The target is a HypC/HybG/HupF family hydrogenase formation chaperone from Clostridium.

Target sequence: MCLGVPLKVIKIHGKEAVGEINNITKKIRIDFVPNVQIGDFVMVHAGFALDVMEKEDANETIDILNQVMEKENEL

Starting nanobody, numbered sequentially rather than by an antibody scheme: QVQLQESGGGLVQPGGSLRLSCAASGDVFSIDAMGWYRQSPGKQRELVATIASDGSTNHVYSVKGRFTISRENAKNAWYLQMNSLKPEDTGVYYCHAALRYEPSSWGQGTQVTVSS

Co-folded model of the target and the binder:
Amino acid sequence: MCLGVPLKVIKIHGKEAVGEINNITKKIRIDFVPNVQIGDFVMVHAGFALDVMEKEDANETIDILNQVMEKENEL
Amino acid sequence: QVQLQESGGGLVQPGGSLRLSCAASGDVFSIDAMGWYRQSPGKQRELVATIASDGSTNHVYSVKGRFTISRENAKNAWYLQMNSLKPEDTGVYYCHAALRYEPSSWGQGTQVTVSS
Repeated sequence: MCLGVPLKVIKIHGKEAVGEINNITKKIRIDFVPNVQIGDFVMVHAGFALDVMEKEDANETIDILNQVMEKENEL
Repeated sequence: QVQLQESGGGLVQPGGSLRLSCAASGDVFSIDAMGWYRQSPGKQRELVATIASDGSTNHVYSVKGRFTISRENAKNAWYLQMNSLKPEDTGVYYCHAALRYEPSSWGQGTQVTVSS
């Protein structure tokens, strides 16, 4: 996968957080986005949140990723 | 604790190259990821590139294809190779260690100036 994965932050504990996409949760590190809040969308790469996204941009990216994931699963 | 020291900055003409180094000392095994940031005059510090302990990297769009983050395990050193430099790349560059059990650690910064 060449795209970063947007996750919605649903829990924060110290430098760790839990992000969610399509009812799947993942533990992530927020060291590089220390001002993130619950409800924010973050772009995640290699287990680290790297940027806080606008909600509209995150939703658009999720839609694109879902389309790409469906095609990759066909291969 | 972890201490970071940047080096390799300087004055360079547009189109030139520089290689920044970030040397780590102390509890270097606690470093989970390293990031390079830059701060242009009058602007906020922004992330440029990251490298995780598994070797995976990320570069922001504005530097992709021109900058490369890397690490040299034997020396506990991280590098930012900067090619095709532009005046917009001018700023103070910092390395930033994401630590496993401690608050993150920052270097002191190294000045990069790209000027005709």

Every structure here is computed, and every verdict on binding comes from a prediction, not a measurement.

## Mutant 1

The nanobody with Val28→Ile + Ala33→Phe + Asn58→Gln + Glu102→Gly scores below the starting design. The replacements span all three binding loops (CDRs), but neither design is placed reliably on the target, so contacts cannot explain the difference. The start remains the current lead.

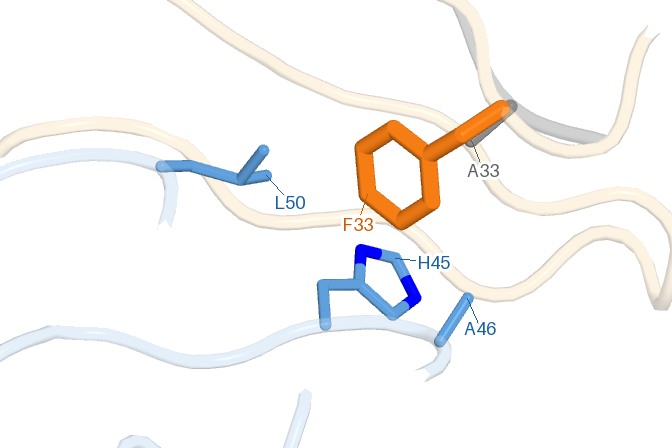
Ala33→Phe near target His45, Ala46 and Leu50, with the old binder laid onto the new pose (old side chain gray, new orange, target blue). Only one of the repeated predictions is pictured each time, with dashes for its possible hydrogen bonds; the discussion ignores those that don't recur across predictions.

## Mutant 2

With Asn58→Gln + Ala98→Lys, predicted binding is reduced. One replacement lengthens an amide and the other adds a long, positively charged side chain. The binding geometry is still too uncertain to blame either.

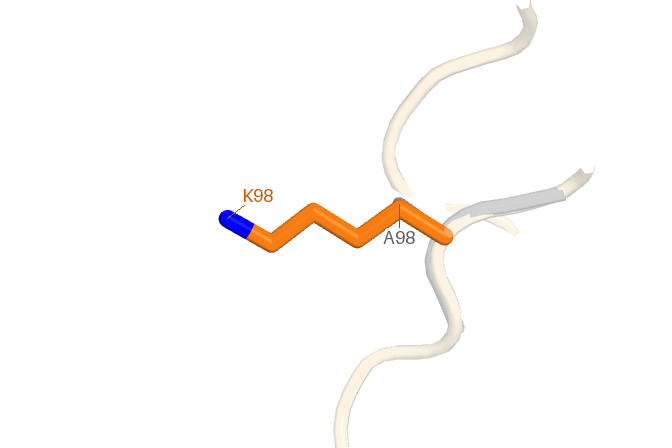
Ala98→Lys, with the old binder laid onto the new pose and no target residue close enough to draw.

## Mutant 3

Gly35→Asn + Thr57→Ser + Asn58→Leu + Leu99→Met also scores below the current lead. Binder position 58 becomes hydrophobic, but there is again no dependable model of the complex to interpret.

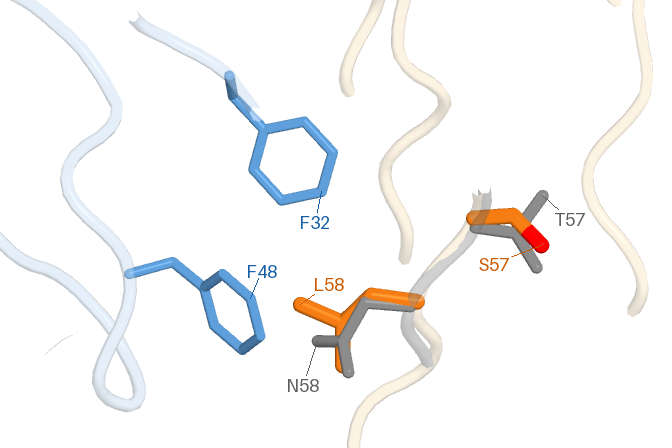
Asn58→Leu + Thr57→Ser near target Phe32 and Phe48, with the old binder laid onto the new pose.

## Mutant 4

Asn58→Phe + His96→Gly greatly improves predicted binding and becomes the current lead. The nanobody now has a well-defined position, with its Phe58 resting against target Met43, His45 and Leu50, a largely nonpolar patch that suits an aromatic ring. Its Gly96 only grazes target Phe32. The ring may supply an anchor while losing histidine clears an obstruction, though this mutant cannot separate the two.

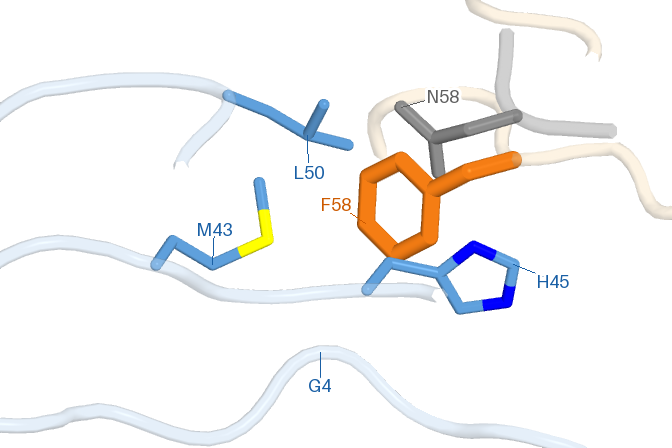
Asn58→Phe beside target Gly4, Met43, His45 and Leu50.

## Mutant 5

Asp32→Ser + Gly96→Asn scores far below the current lead. Binder Asp32 forms a salt bridge with target Arg29, which neutral serine cannot reproduce, and asparagine adds bulk near target Phe32. Either could be why the model no longer places the nanobody reliably.

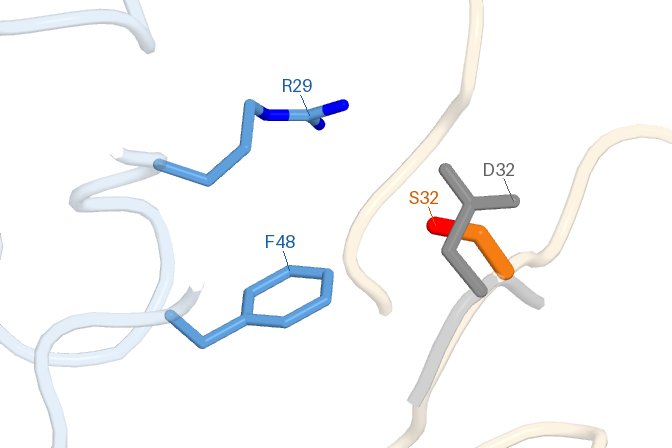
Asp32→Ser with target Arg29 and Phe48.

## Mutant 6

For Leu99→Arg + Arg100→Lys + Tyr101→Leu + Ser104→Pro, predicted binding is sharply reduced. Binder positions 99 and 100 keep their backbone hydrogen bonds, and 101 still brushes target Lys15. Pro104 sits against target Asp31 but loses serine's hydrogen bond to that residue's backbone. Proline's rigidity may hurt, as may the extra positive charge near target Lys15 and Arg29.

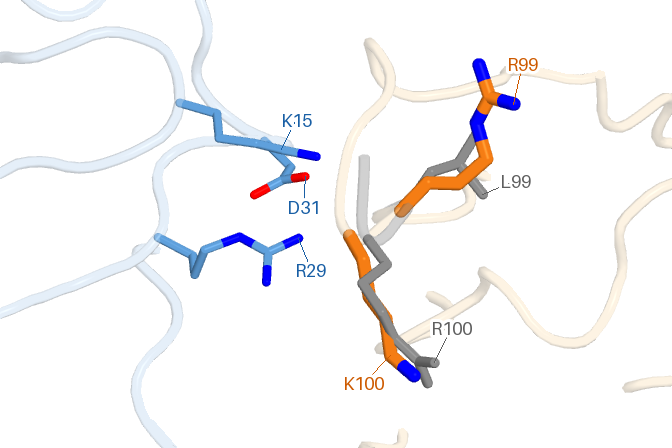
Leu99→Arg + Arg100→Lys near target Lys15, Arg29 and Asp31.

## Mutant 7

Gly96→His + Ser104→Pro scores far below the current lead, and its placement on the target becomes uncertain. The binder's Phe58 is still present, so that ring cannot guarantee a fit. The restored histidine may crowd the interface, or proline may distort CDR3.

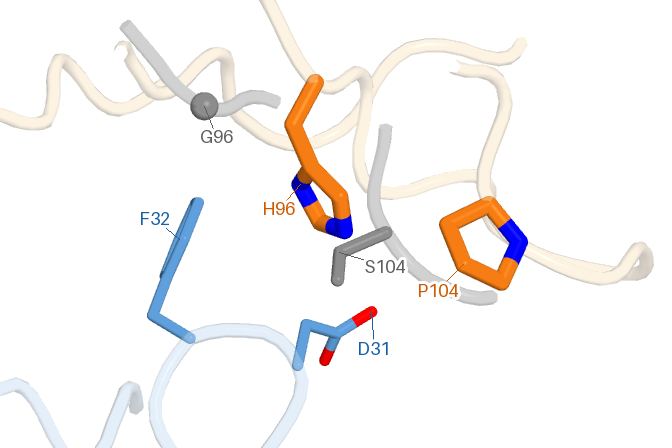
Gly96→His + Ser104→Pro with target Asp31 and Phe32.

## Mutant 8

Thr50→Glu + Ala52→Gln + Phe58→Tyr + Arg100→Ser strongly reduces predicted binding, despite added contacts. Binder Glu50 hydrogen-bonds to target His45, Gln52 meets target Ala46 and Phe48, and the Leu47 backbone bonds to target Asp51. Binder Tyr58 and Ser100 keep their predecessors' partners. The contacts do not explain the drop, although burying polar groups against a nonpolar surface could be costly.

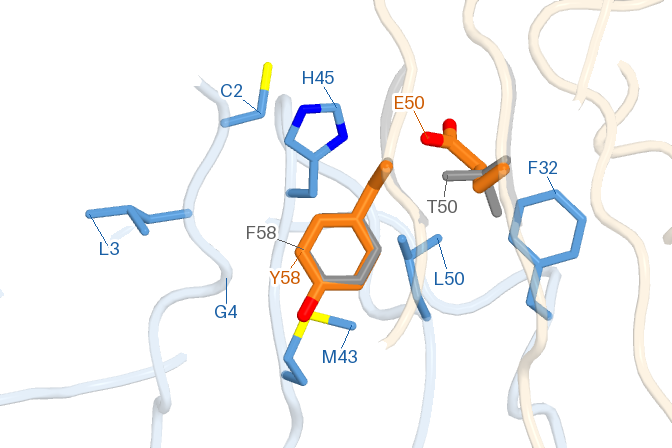
Phe58→Tyr + Thr50→Glu among target residues including Phe32, Met43, His45 and Leu50.

## Mutant 9

The Leu99→Trp + Glu102→Asp mutant scores below the current lead. Both positions retain their backbone hydrogen bonds to target Lys15, and 99 its bond to target Arg29. Elsewhere, binder Leu47 stops packing against target Asp51, perhaps reflecting a small shift of the nanobody.

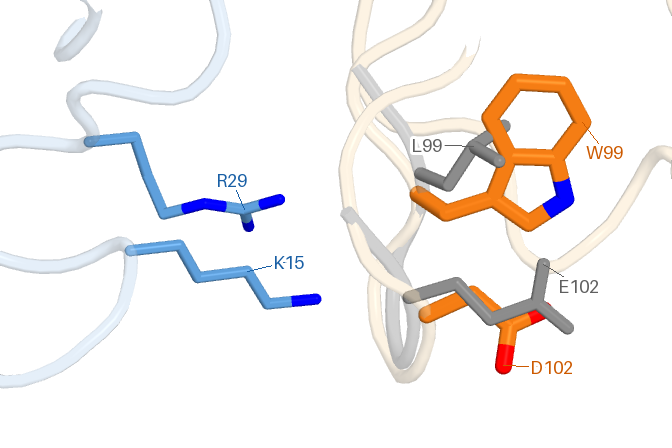
Leu99→Trp + Glu102→Asp beside target Lys15 and Arg29.

## Mutant 10

With Asp32→Glu + Phe58→Gln, predicted binding is reduced. Glutamate preserves the salt bridge to target Arg29. Glutamine still touches target His45 and Leu50 but trades Met43 for Cys2. The likelier cause is swapping a ring for a polar amide on this greasy patch, though the longer acid may contribute.

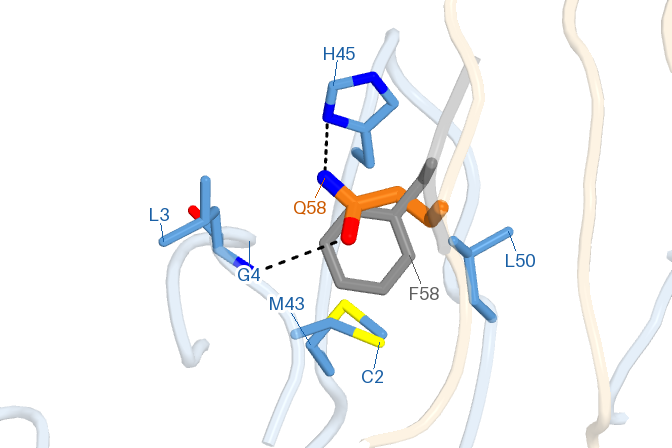
Phe58→Gln among target Cys2, Leu3, Gly4, Met43, His45 and Leu50.

## Mutant 11

Gly96→Lys alone scores far below the current lead. Lysine gains a hydrogen bond to the backbone of target Asp31, but the surrounding interface rearranges. Binder Tyr37 switches its hydrogen bond from the backbone of target Leu50 to that of Phe32, while binder Leu47 and Phe58 lose their packing against target Asp51 and His45, respectively. Glycine's value here seems to be the room it leaves.

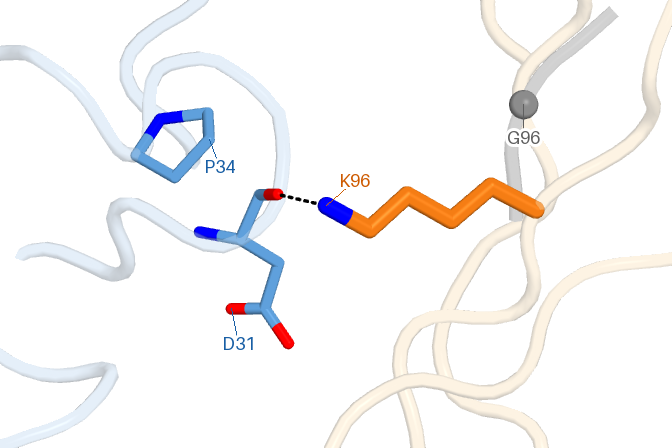
Gly96→Lys near target Asp31 and Pro34.

## Mutant 12

Glu102→Leu leaves predicted binding essentially unchanged, and the current lead stays. This position hydrogen-bonds to target Lys15 through its backbone, which leucine does too. The negative charge appears dispensable, even near a lysine.

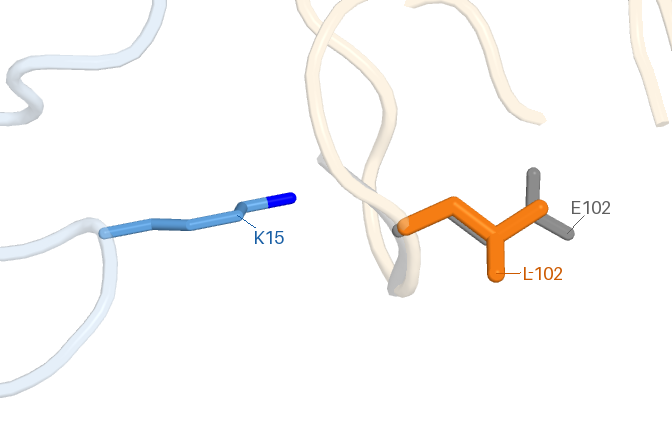
Glu102→Leu beside target Lys15.

## Mutant 13

After Ala98→Gly, predicted binding is greatly reduced. The alanine nestles against target Asp31, Phe32 and Phe48, and without its methyl group the complex is no longer modelled with confidence. Glycine probably leaves a gap beside the two rings, and may also loosen the loop.

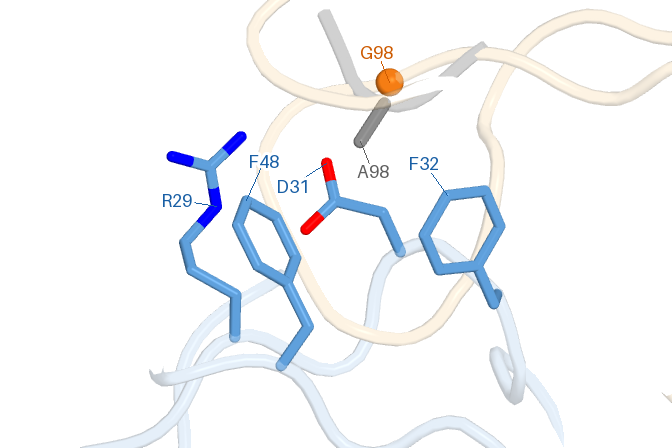
Ala98→Gly laid onto the earlier design's pose, with target Arg29, Asp31, Phe32 and Phe48.

## Mutant 14

Asp32→Asn + Thr57→Ile scores far below the current lead. Asparagine has aspartate's shape without its charge, and the salt bridge gives way to faint contact with target Arg29 and Phe48. Binder position 57 only skims target His45 either way, making the lost charge the more plausible cause.

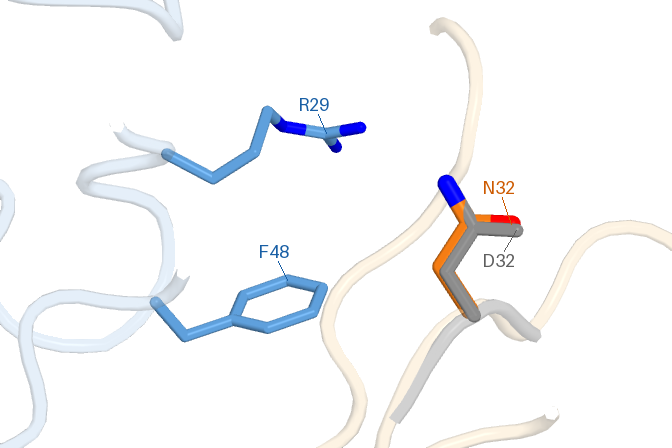
Asp32→Asn with target Arg29 and Phe48.

## Mutant 15

Met34→Val + Ala52→Asp + Glu102→Leu + Ser104→Ala improves predicted binding, and all four replacements pass into the current lead. Binder positions 34 and 52 stay in marginal contact with target Phe32 and Ala46, respectively, and Leu102 keeps its backbone bond to target Lys15. Ala104 still lies against target Asp31, so serine's lost hydrogen bond seems nonessential. Binder Phe58 also reaches target Gly4, but no single replacement can take the credit.

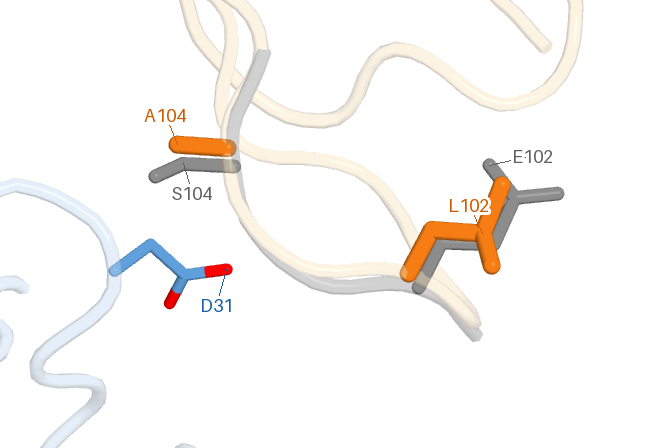
Ser104→Ala + Glu102→Leu with target Asp31.

## Mutant 16

Asp52→Asn + Gly96→Tyr scores far below the current lead. Both new side chains gain packing and hydrogen-bond to the target backbone, Asn52 at Ala46 and Tyr96 at Asp31. Yet binder Tyr37 switches partners just as it does with Lys96, and binder Leu47 and Phe58 lose their packing against target Asp51 and Gly4. The repeated pattern suggests that bulk at 96 pushes the interface out of register.

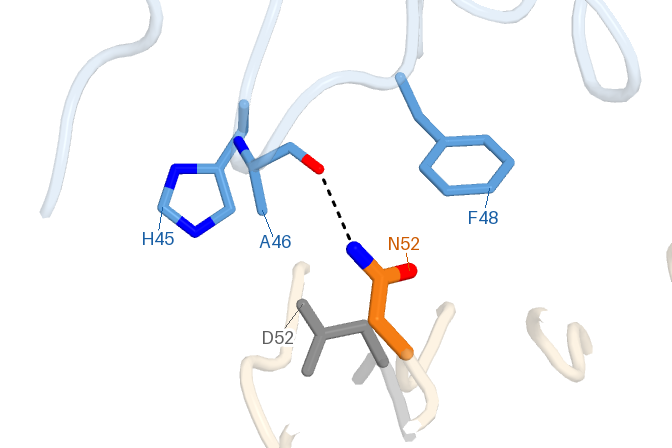
Asp52→Asn near target His45, Ala46 and Phe48.

## Mutant 17

With Thr50→Phe, predicted binding is improved, and the mutant becomes the current lead. Threonine packs only against target Leu50, whereas the ring also reaches Phe32, His45, Ala46 and Phe48. Binder Phe58 gains contact with target Cys2 as well. Phenylalanine probably covers hydrophobic surface that threonine is too small to reach.

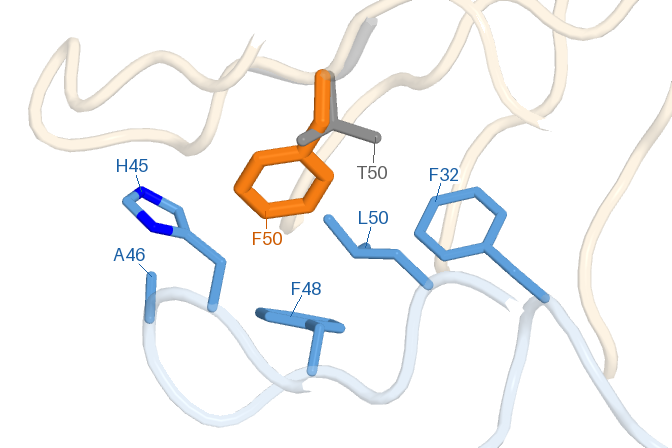
Thr50→Phe among target Phe32, His45, Ala46, Phe48 and Leu50.

## What this target wants

The best design is mutant 17, which scores far above the start and carries Met34→Val + Thr50→Phe + Ala52→Asp + Asn58→Phe + His96→Gly + Glu102→Leu + Ser104→Ala.

Final sequence: QVQLQESGGGLVQPGGSLRLSCAASGDVFSIDAVGWYRQSPGKQRELVAFIDSDGSTFHVYSVKGRFTISRENAKNAWYLQMNSLKPEDTGVYYCGAALRYLPASWGQGTQVTVSS

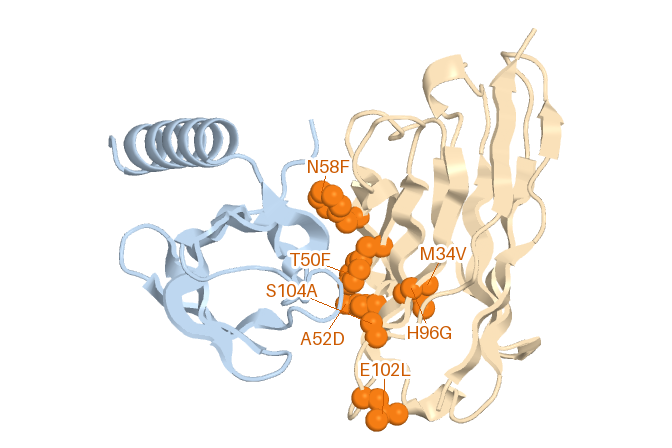
The final complex, with the target pale blue, the binder pale orange and side chains that differ from the start as orange spheres.

The predictions favor nonpolar aromatic rings at binder positions 50 and 58, covering the target surface around Phe32, Met43, His45, Phe48 and Leu50. Binder Ala33, Tyr37 and Trp106 add packing around target Phe32. Nearby, they favor small residues of a particular size: glycine at binder position 96, apparently to leave room, and alanine at 98, apparently to fill it.

At the polar edge, they favor an acid at binder position 32 to pair with target Arg29. Binder positions 99, 100 and 102 reach target Lys15 through their backbones, although only 102 is shown to tolerate a different side chain.

The predictions argue against bulk at binder position 96 and glycine at 98. Less certainly, because these replacements come in combinations, they disfavor a neutral residue at 32, proline at 104, and charged or amide side chains at 50 and 58. An extra hydrogen bond appears to be a poor trade when it disturbs the packing around it.